Researcher: The target is prefoldin subunit beta: MNIDDLPPQVQNQLQQFQQFQQQLQIVAQQRQQIERQLQDTDNALKELEKTEKDTPVFKNVGSILIKKDGSAVKKELEDKKERLEVRQKTMEKQENSLKEKVQELQSSLQQALSGGGAGAGAGGPQAG

The starting antibody Fv, numbered sequentially along each chain, is: VH: EVTLKESGPALVKPTQTLTLTCTFSGFPFILYFMEMGWIRQPPGKALEWLANIDANDNKFYNPSLKNRLTISKDTSKNQVVLTMTNMDPVDTATYYCARFVPNGEDVWGQGTMVTVSS VL: DIQMTQSPSSLSASVGDRVTITCLASEDVIQLVAWYQQKPGKAPKLLIFAASNLASGVPSRFSGSGSGTDYTLTISSLQPEDFATYYCQQRLYIPWTFGGGTKVEIK

Predicted starting complex, target first:
Amino acid sequence: MNIDDLPPQVQNQLQQFQQFQQQLQIVAQQRQQIERQLQDTDNALKELEKTEKDTPVFKNVGSILIKKDGSAVKKELEDKKERLEVRQKTMEKQENSLKEKVQELQSSLQQALSGGGAGAGAGGPQAG
Amino acid sequence: EVTLKESGPALVKPTQTLTLTCTFSGFPFILYFMEMGWIRQPPGKALEWLANIDANDNKFYNPSLKNRLTISKDTSKNQVVLTMTNMDPVDTATYYCARFVPNGEDVWGQGTMVTVSS
Amino acid sequence: DIQMTQSPSSLSASVGDRVTITCLASEDVIQLVAWYQQKPGKAPKLLIFAASNLASGVPSRFSGSGSGTDYTLTISSLQPEDFATYYCQQRLYIPWTFGGGTKVEIK
Repeated sequence: MNIDDLPPQVQNQLQQFQQFQQQLQIVAQQRQQIERQLQDTDNALKELEKTEKDTPVFKNVGSILIKKDGSAVKKELEDKKERLEVRQKTMEKQENSLKEKVQELQSSLQQALSGGGAGAGAGGPQAG
Repeated sequence: EVTLKESGPALVKPTQTLTLTCTFSGFPFILYFMEMGWIRQPPGKALEWLANIDANDNKFYNPSLKNRLTISKDTSKNQVVLTMTNMDPVDTATYYCARFVPNGEDVWGQGTMVTVSS
Repeated sequence: DIQMTQSPSSLSASVGDRVTITCLASEDVIQLVAWYQQKPGKAPKLLIFAASNLASGVPSRFSGSGSGTDYTLTISSLQPEDFATYYCQQRLYIPWTFGGGTKVEIK
């Protein structure tokens, strides 16, 4: 069934569903990237705690390595972890909100398409 | 159609408090994935992010302007409000309201120019 | 704060040219980078989000790429309406920060 053959209300719901699905996919990908970054930061902090105070530490900045003081790197990583944890919580809330909306729209669309409810061929006008 | 419009004074004296209101339409601000916020741009200079608020009333501020900024919302009036205390001539800028969404359907207001001078 | 170092600060190009603008983040921003176009007297318009996703209604001649700290906006064939200033922005860390801008002038 072509999208153009659906009632206008169902066409609008389908567009909303596709938009929220896209948003959910993007937010989920961003959340996964943030979680990976948090794991990497935790691993770096654990390795840094295993090293001696005067051990040279190098930070990868783009295409170069920069030598850094170990205590300064620890503080940077701790600050980064805290900032990422705030961002992770925000992304989780956004993702959960989007999942709820996608599920609501999916149920409404499945009901409209399965039952042929709005598409009983009548096509009566939708007065506001 | 989604629209945002900034309103507030065009002139503010040093030390005064600036209050800017963003009135929005065309969407409900009730979904947690939407954030609304304020960005400013001094004449001929780059953009500077000021603050965001989401529908759950989580608020985020630029730390360089800490203690000067307050963001709030009134969803019954479709408004987001920014208050900035102790204005200084360096705060002269165009102030934008914006809505941010993850899938790139961001919307910006036209901006309002605020001049801070005696 | 994450510094976004944008280059060049300005450039001149002819219609049809390929234009490349770069943005270097002071830390890995994990592709949470946006690109904006701003014309004189107007608000910025989002072109690219999450480093490489084209915003709705933006012509396909615009593209974004990058990872880690290095990000690029490309205009594959410059058009007269592309005369504007372009900004990058990172959205990972608070405060969200912008690059200094790149003014693109059409010869």

Modeller: All structures and binding effects here are predicted by computation rather than measured.

Researcher: VH F60, in CDR-H2, grazes target V86 and T90. What is your best estimate: does VH F60T strengthen, weaken or preserve binding?

Modeller: Weakens, by this estimate. The variant has no reliable pose. Threonine may be too small and polar to stand in for the ring.

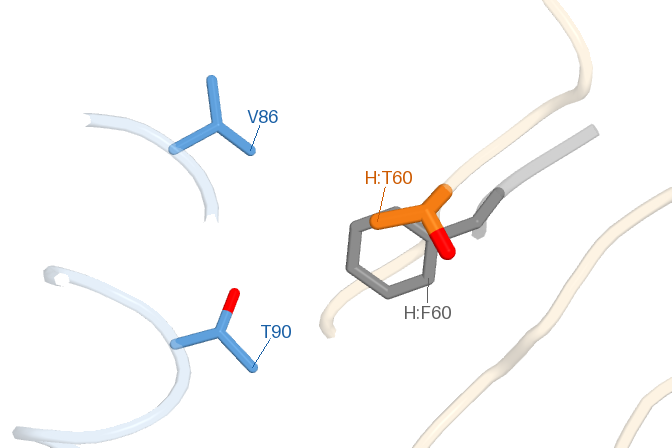
VH F60T beside target V86 and T90, with the old side chain gray, the new one orange and target residues blue. Dashes in these pictures mark polar contacts in a single prediction; the text counts only contacts that most of the models share.

Researcher: Could VH F60L, at that same light contact, cost the binder some grip?

Modeller: Yes, the predicted grip loosens, and the pose is again uncertain. Leucine is nonpolar, so hydrophobicity alone seems insufficient here.

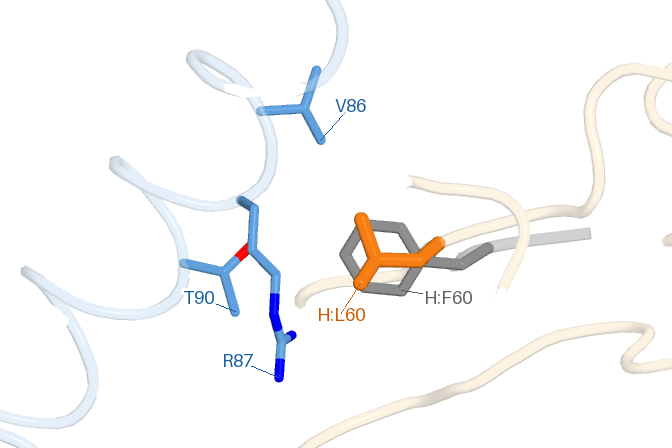
VH F60L with target V86, R87 and T90.

Researcher: VL I30, in CDR-L1, rests against target Q33, I34 and Q37. How does VL I30T stack up against the running best?

Modeller: Roughly level in predicted binding, so the starting design stays. The binder sits differently, however, with a backbone hydrogen bond between VL T30 and target Q94. The tie therefore says little about whether threonine suits the original patch.

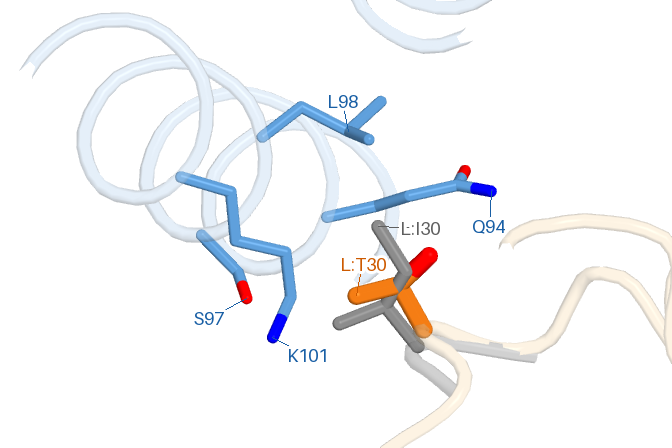
VL I30T with target Q94, S97, L98 and K101, the old binder laid onto the new pose.

Researcher: Back at the ring beside target V86 and T90, what happens to binding with VH F60V?

Modeller: It is predicted to weaken, with no dependable pose. Three smaller replacements all fall behind, suggesting that the ring's size or flat shape matters more than its sparse contacts imply.

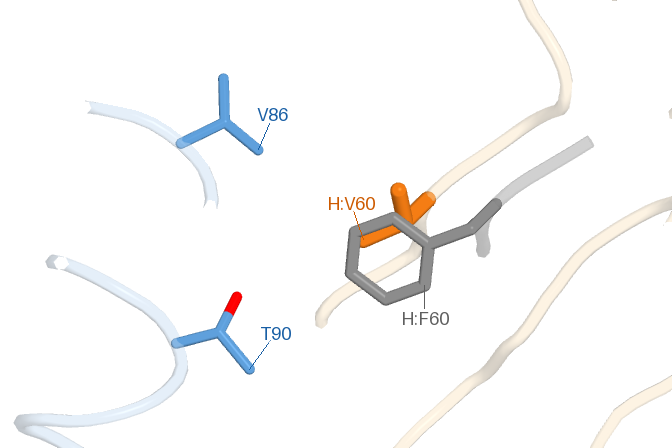
VH F60V beside target V86 and T90.

Researcher: VH Y32, in CDR-H1, lies against target K93 and S97. Would you estimate that VH Y32G strengthens, weakens or preserves binding?

Modeller: Strengthens it greatly, by this estimate, and this becomes the running best. VH G32 makes a backbone hydrogen bond to target S97, and VH P102 gains contact with target Q23. Removing the bulky ring probably lets the loop's backbone approach the target helix, helped by glycine's flexibility.

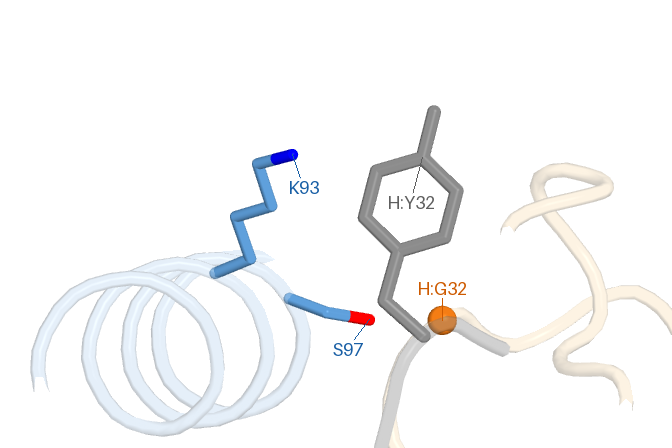
VH Y32G with target K93 and S97.

Researcher: VH F29, in the same loop, has no lasting target contact. Could VH F29I loosen the grip?

Modeller: Yes, the modelled grip loosens sharply. Isoleucine makes no steady contact either, but the pose shifts. In CDR-H3, VH P102 loses its packing with target Q23 and V27, and VH N103 with target Q23. In this background, the ring may support the loops from within.

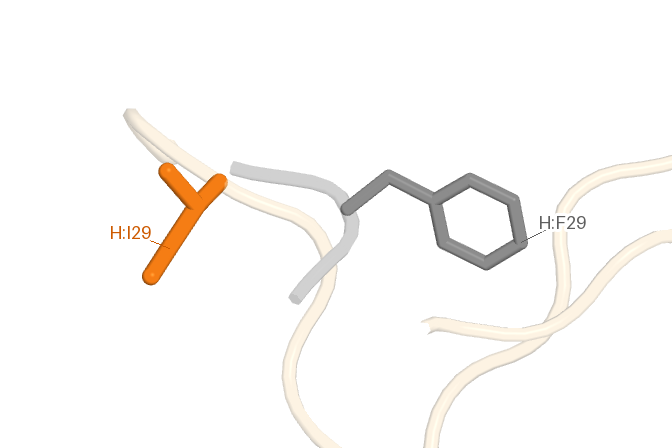
VH F29I, with no target residue close enough to draw.

Researcher: In CDR-H1, VH I30 has no steady target partner, while VH F33 presses against target F20, Q94 and L98. VL R91, in CDR-L3, has a backbone hydrogen bond to target R87. How does VH I30T/F33Y with VL R91W compare with the running best?

Modeller: Far behind it in the prediction, with no trustworthy pose. A hydroxyl near a nonpolar patch or a bulky tryptophan could be disruptive, but this trial cannot separate the three substitutions.

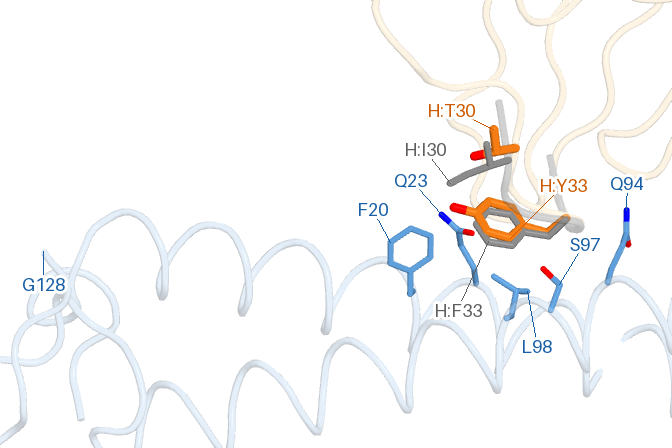
VH I30T/F33Y with target F20, Q23, Q94, S97 and L98.

Researcher: VH M34, also in CDR-H1, makes no consistent target contact. What happens if we go with VH M34W?

Modeller: Predicted binding gets much weaker, and no clear pose emerges. Target contacts do not explain this; tryptophan may fit poorly among its present neighbours in the antibody.

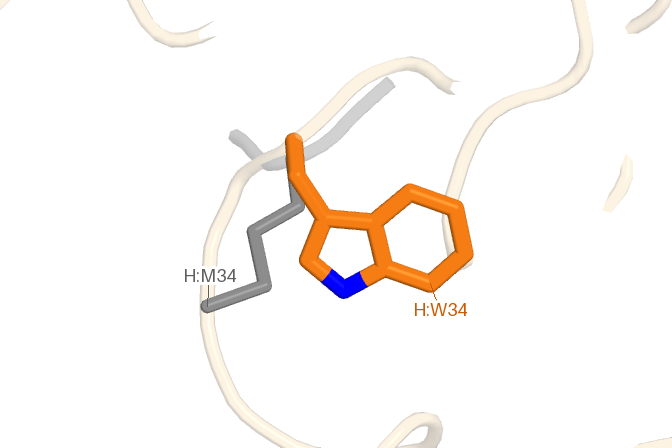
VH M34W laid onto the earlier design's pose, with no target residue close enough to draw.

Researcher: VL D28, in CDR-L1, hydrogen-bonds to target Q37. By your estimate, does VL D28T strengthen, weaken or preserve binding?

Modeller: Preserves it, by this estimate, and it is not carried forward. Threonine only brushes target Q37 and K80, and VH P102 loses contact with target Q23. The aspartate's hydrogen bond appears dispensable, perhaps because water can replace it.

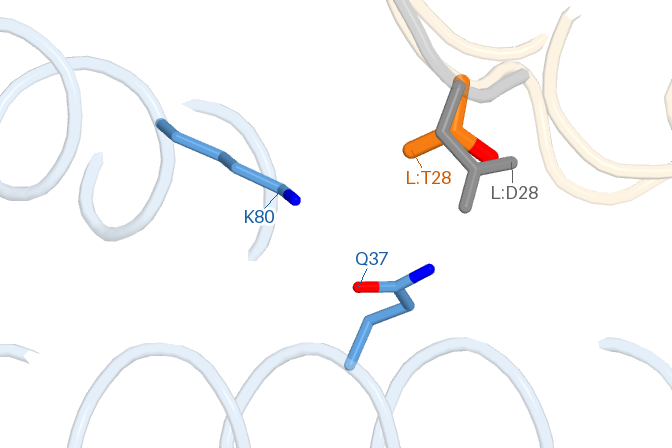
VL D28T with target Q37 and K80.

Researcher: Could VH F33H, changing only the ring that meets target F20, Q94 and L98, cost some grip?

Modeller: Yes, the expected grip loosens greatly, and the pose becomes unreliable. Histidine is smaller and more polar than phenylalanine, so it probably matches this largely nonpolar patch poorly.

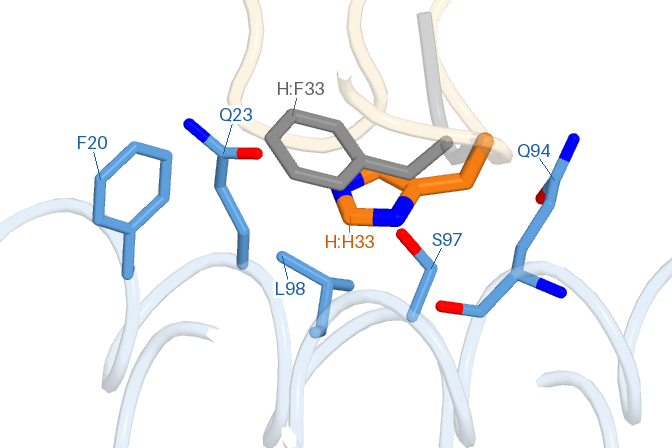
VH F33H laid onto the earlier design's pose, with target F20, Q23, Q94, S97 and L98.

Researcher: VH G32 has that backbone hydrogen bond to target S97. Where does VH G32P stand against the running best?

Modeller: Far behind it on computed binding, without a convincing pose. Proline restricts the backbone and lacks an amide hydrogen. Taken with tyrosine's result, this suggests the position needs both compactness and backbone freedom.

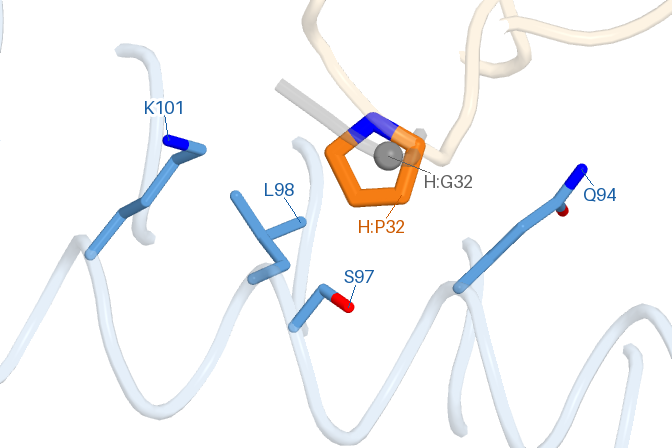
VH G32P with target Q94, S97, L98 and K101.

Researcher: VL Y93, in CDR-L3, leans on target R83 and L84. What does VL Y93I do to binding?

Modeller: Little; predicted binding is roughly unchanged, so tyrosine stays. Isoleucine covers the same residues, suggesting that aromaticity is optional. VL D1 gains a salt bridge to target R83, while VL E27 moves its bridge from target R83 to K80. VL D28 now bonds to target Q37 through backbone, and VL L92 loses contact with target I34. These shifts may cancel out.

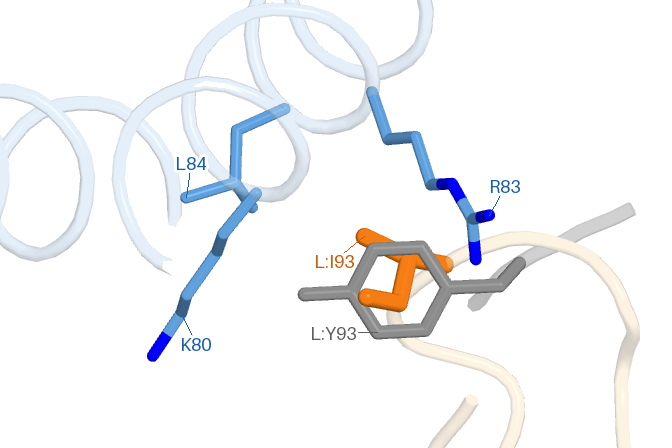
VL Y93I with target K80, R83 and L84.

Researcher: VL A50, in CDR-L2, just reaches target Q30. Do you expect VL A50G to strengthen, weaken or preserve binding?

Modeller: Preserve it, by this estimate, leaving the running best as it is. Glycine has no steady target contact, so the alanine methyl probably contributes little.

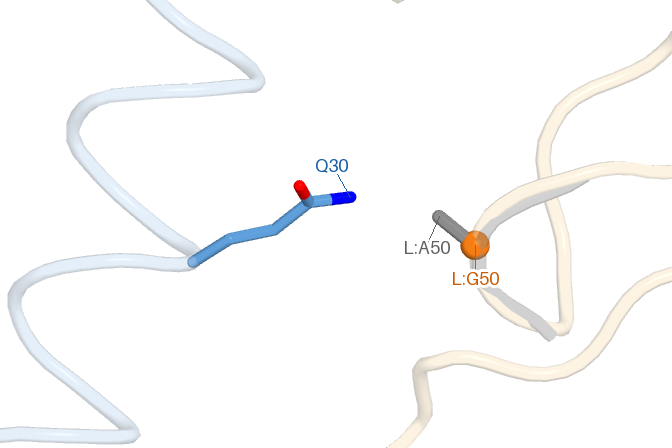
VL A50G beside target Q30.

Researcher: VL I94, in CDR-L3, has no persistent contact with the target. Could VL I94P cost the binder some grip?

Modeller: No, the predicted grip tightens, and the substitution joins VH Y32G in the running best. VL P94 forms a backbone hydrogen bond to target R83, and VL I30 gains one to target Q33. VL D1 forms a salt bridge with target R83 as VL E27 switches to target K80. The VL D28 bond to target Q37 and the VL L92 contact with target I34 are lost. Proline may hold this loop in a shape that presents its carbonyl to the target.

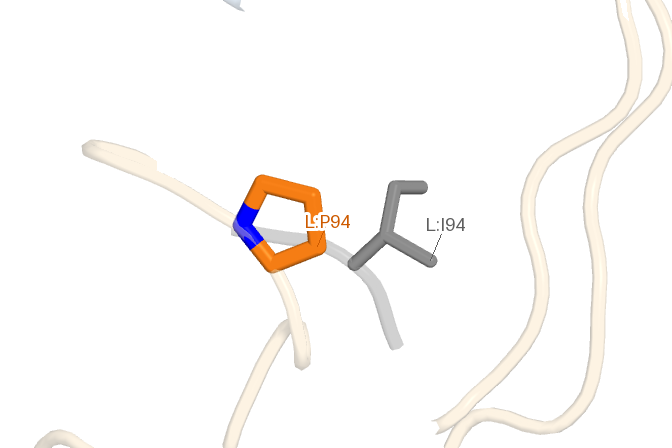
VL I94P, with no target residue close enough to draw.

Researcher: VL W96, in CDR-L3, sits against target R87, while VH F29 and M34 have no steady target contacts. How does VH F29I/M34W with VL W96Y stack up against the running best?

Modeller: Ahead of it in predicted binding, so all three are kept. VL Y96 hydrogen-bonds to target R87, while VH I29 and W34 still lack steady target contacts. In CDR-H2, VH D54 and N56 gain hydrogen bonds to target Q94 and S97 respectively, and VH N58 settles against target T90. In exchange, VH F33 leaves target F20, VH E35 loses its bond to target Q94, and VL F49 leaves target I26.

Each VH substitution alone is predicted to be very harmful. The smaller isoleucine may make room for the larger tryptophan, but VL W96Y and the inherited VL I94P also differ from those trials, so no one substitution or pair can take the credit.

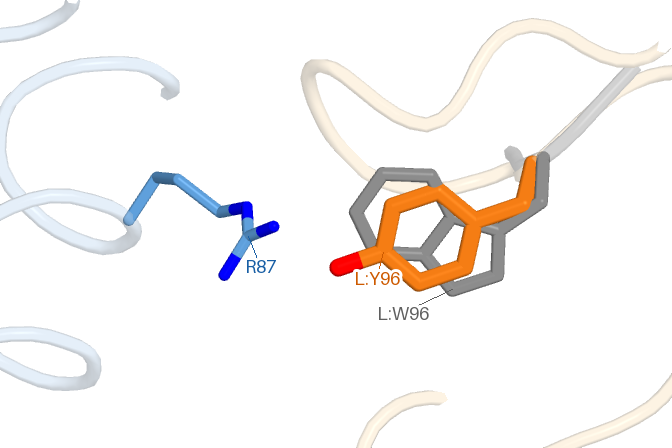
VL W96Y with target R87.

Researcher: Which design is best overall?

Modeller: The one with VH F29I/Y32G/M34W and VL I94P/W96Y. It is predicted to bind far better than the start, with a confidently modelled interface: VH: EVTLKESGPALVKPTQTLTLTCTFSGFPIILGFWEMGWIRQPPGKALEWLANIDANDNKFYNPSLKNRLTISKDTSKNQVVLTMTNMDPVDTATYYCARFVPNGEDVWGQGTMVTVSS VL: DIQMTQSPSSLSASVGDRVTITCLASEDVIQLVAWYQQKPGKAPKLLIFAASNLASGVPSRFSGSGSGTDYTLTISSLQPEDFATYYCQQRLYPPYTFGGGTKVEIK

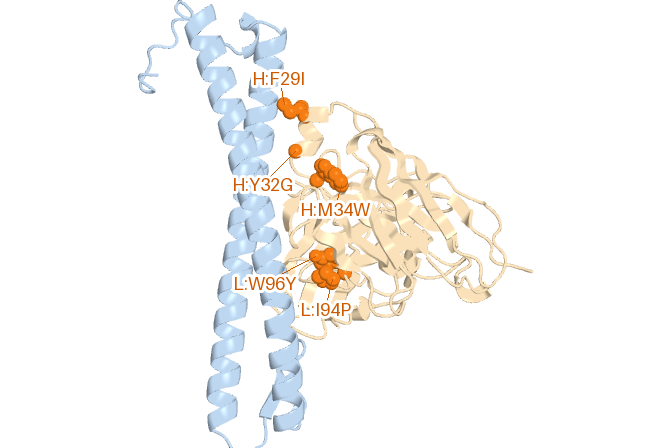
The final complex, with the target pale blue, the binder pale orange and side chains that differ from the start as orange spheres.

Researcher: What does this target want from a binder?

Modeller: The predictions favor nonpolar packing along its helices, supported by hydrogen bonds. In VH, that means phenylalanine at 33 against target V27, Q94 and L98, phenylalanine at 60 against target T90, and glycine at 32. Polar VH D54 and N56 meet target Q94 and S97, while VH V101, P102 and N103 cover the helix face from target Q19 to V27.

In VL, they favor proline at 94, and the best design pairs acidic VL D1 and E27 with target R83 and K80. VL Y96 and the backbone at VL 91 and 92 hydrogen-bond to target R87. Nonpolar VL I30 and L32 meet target I34, and either tyrosine or isoleucine serves at VL 93.

They disfavor the smaller side chains tried at VH 60, histidine at VH 33, and tyrosine or proline at VH 32. VH F29I and M34W are disfavored singly, so such supporting positions are best judged together with their neighbours.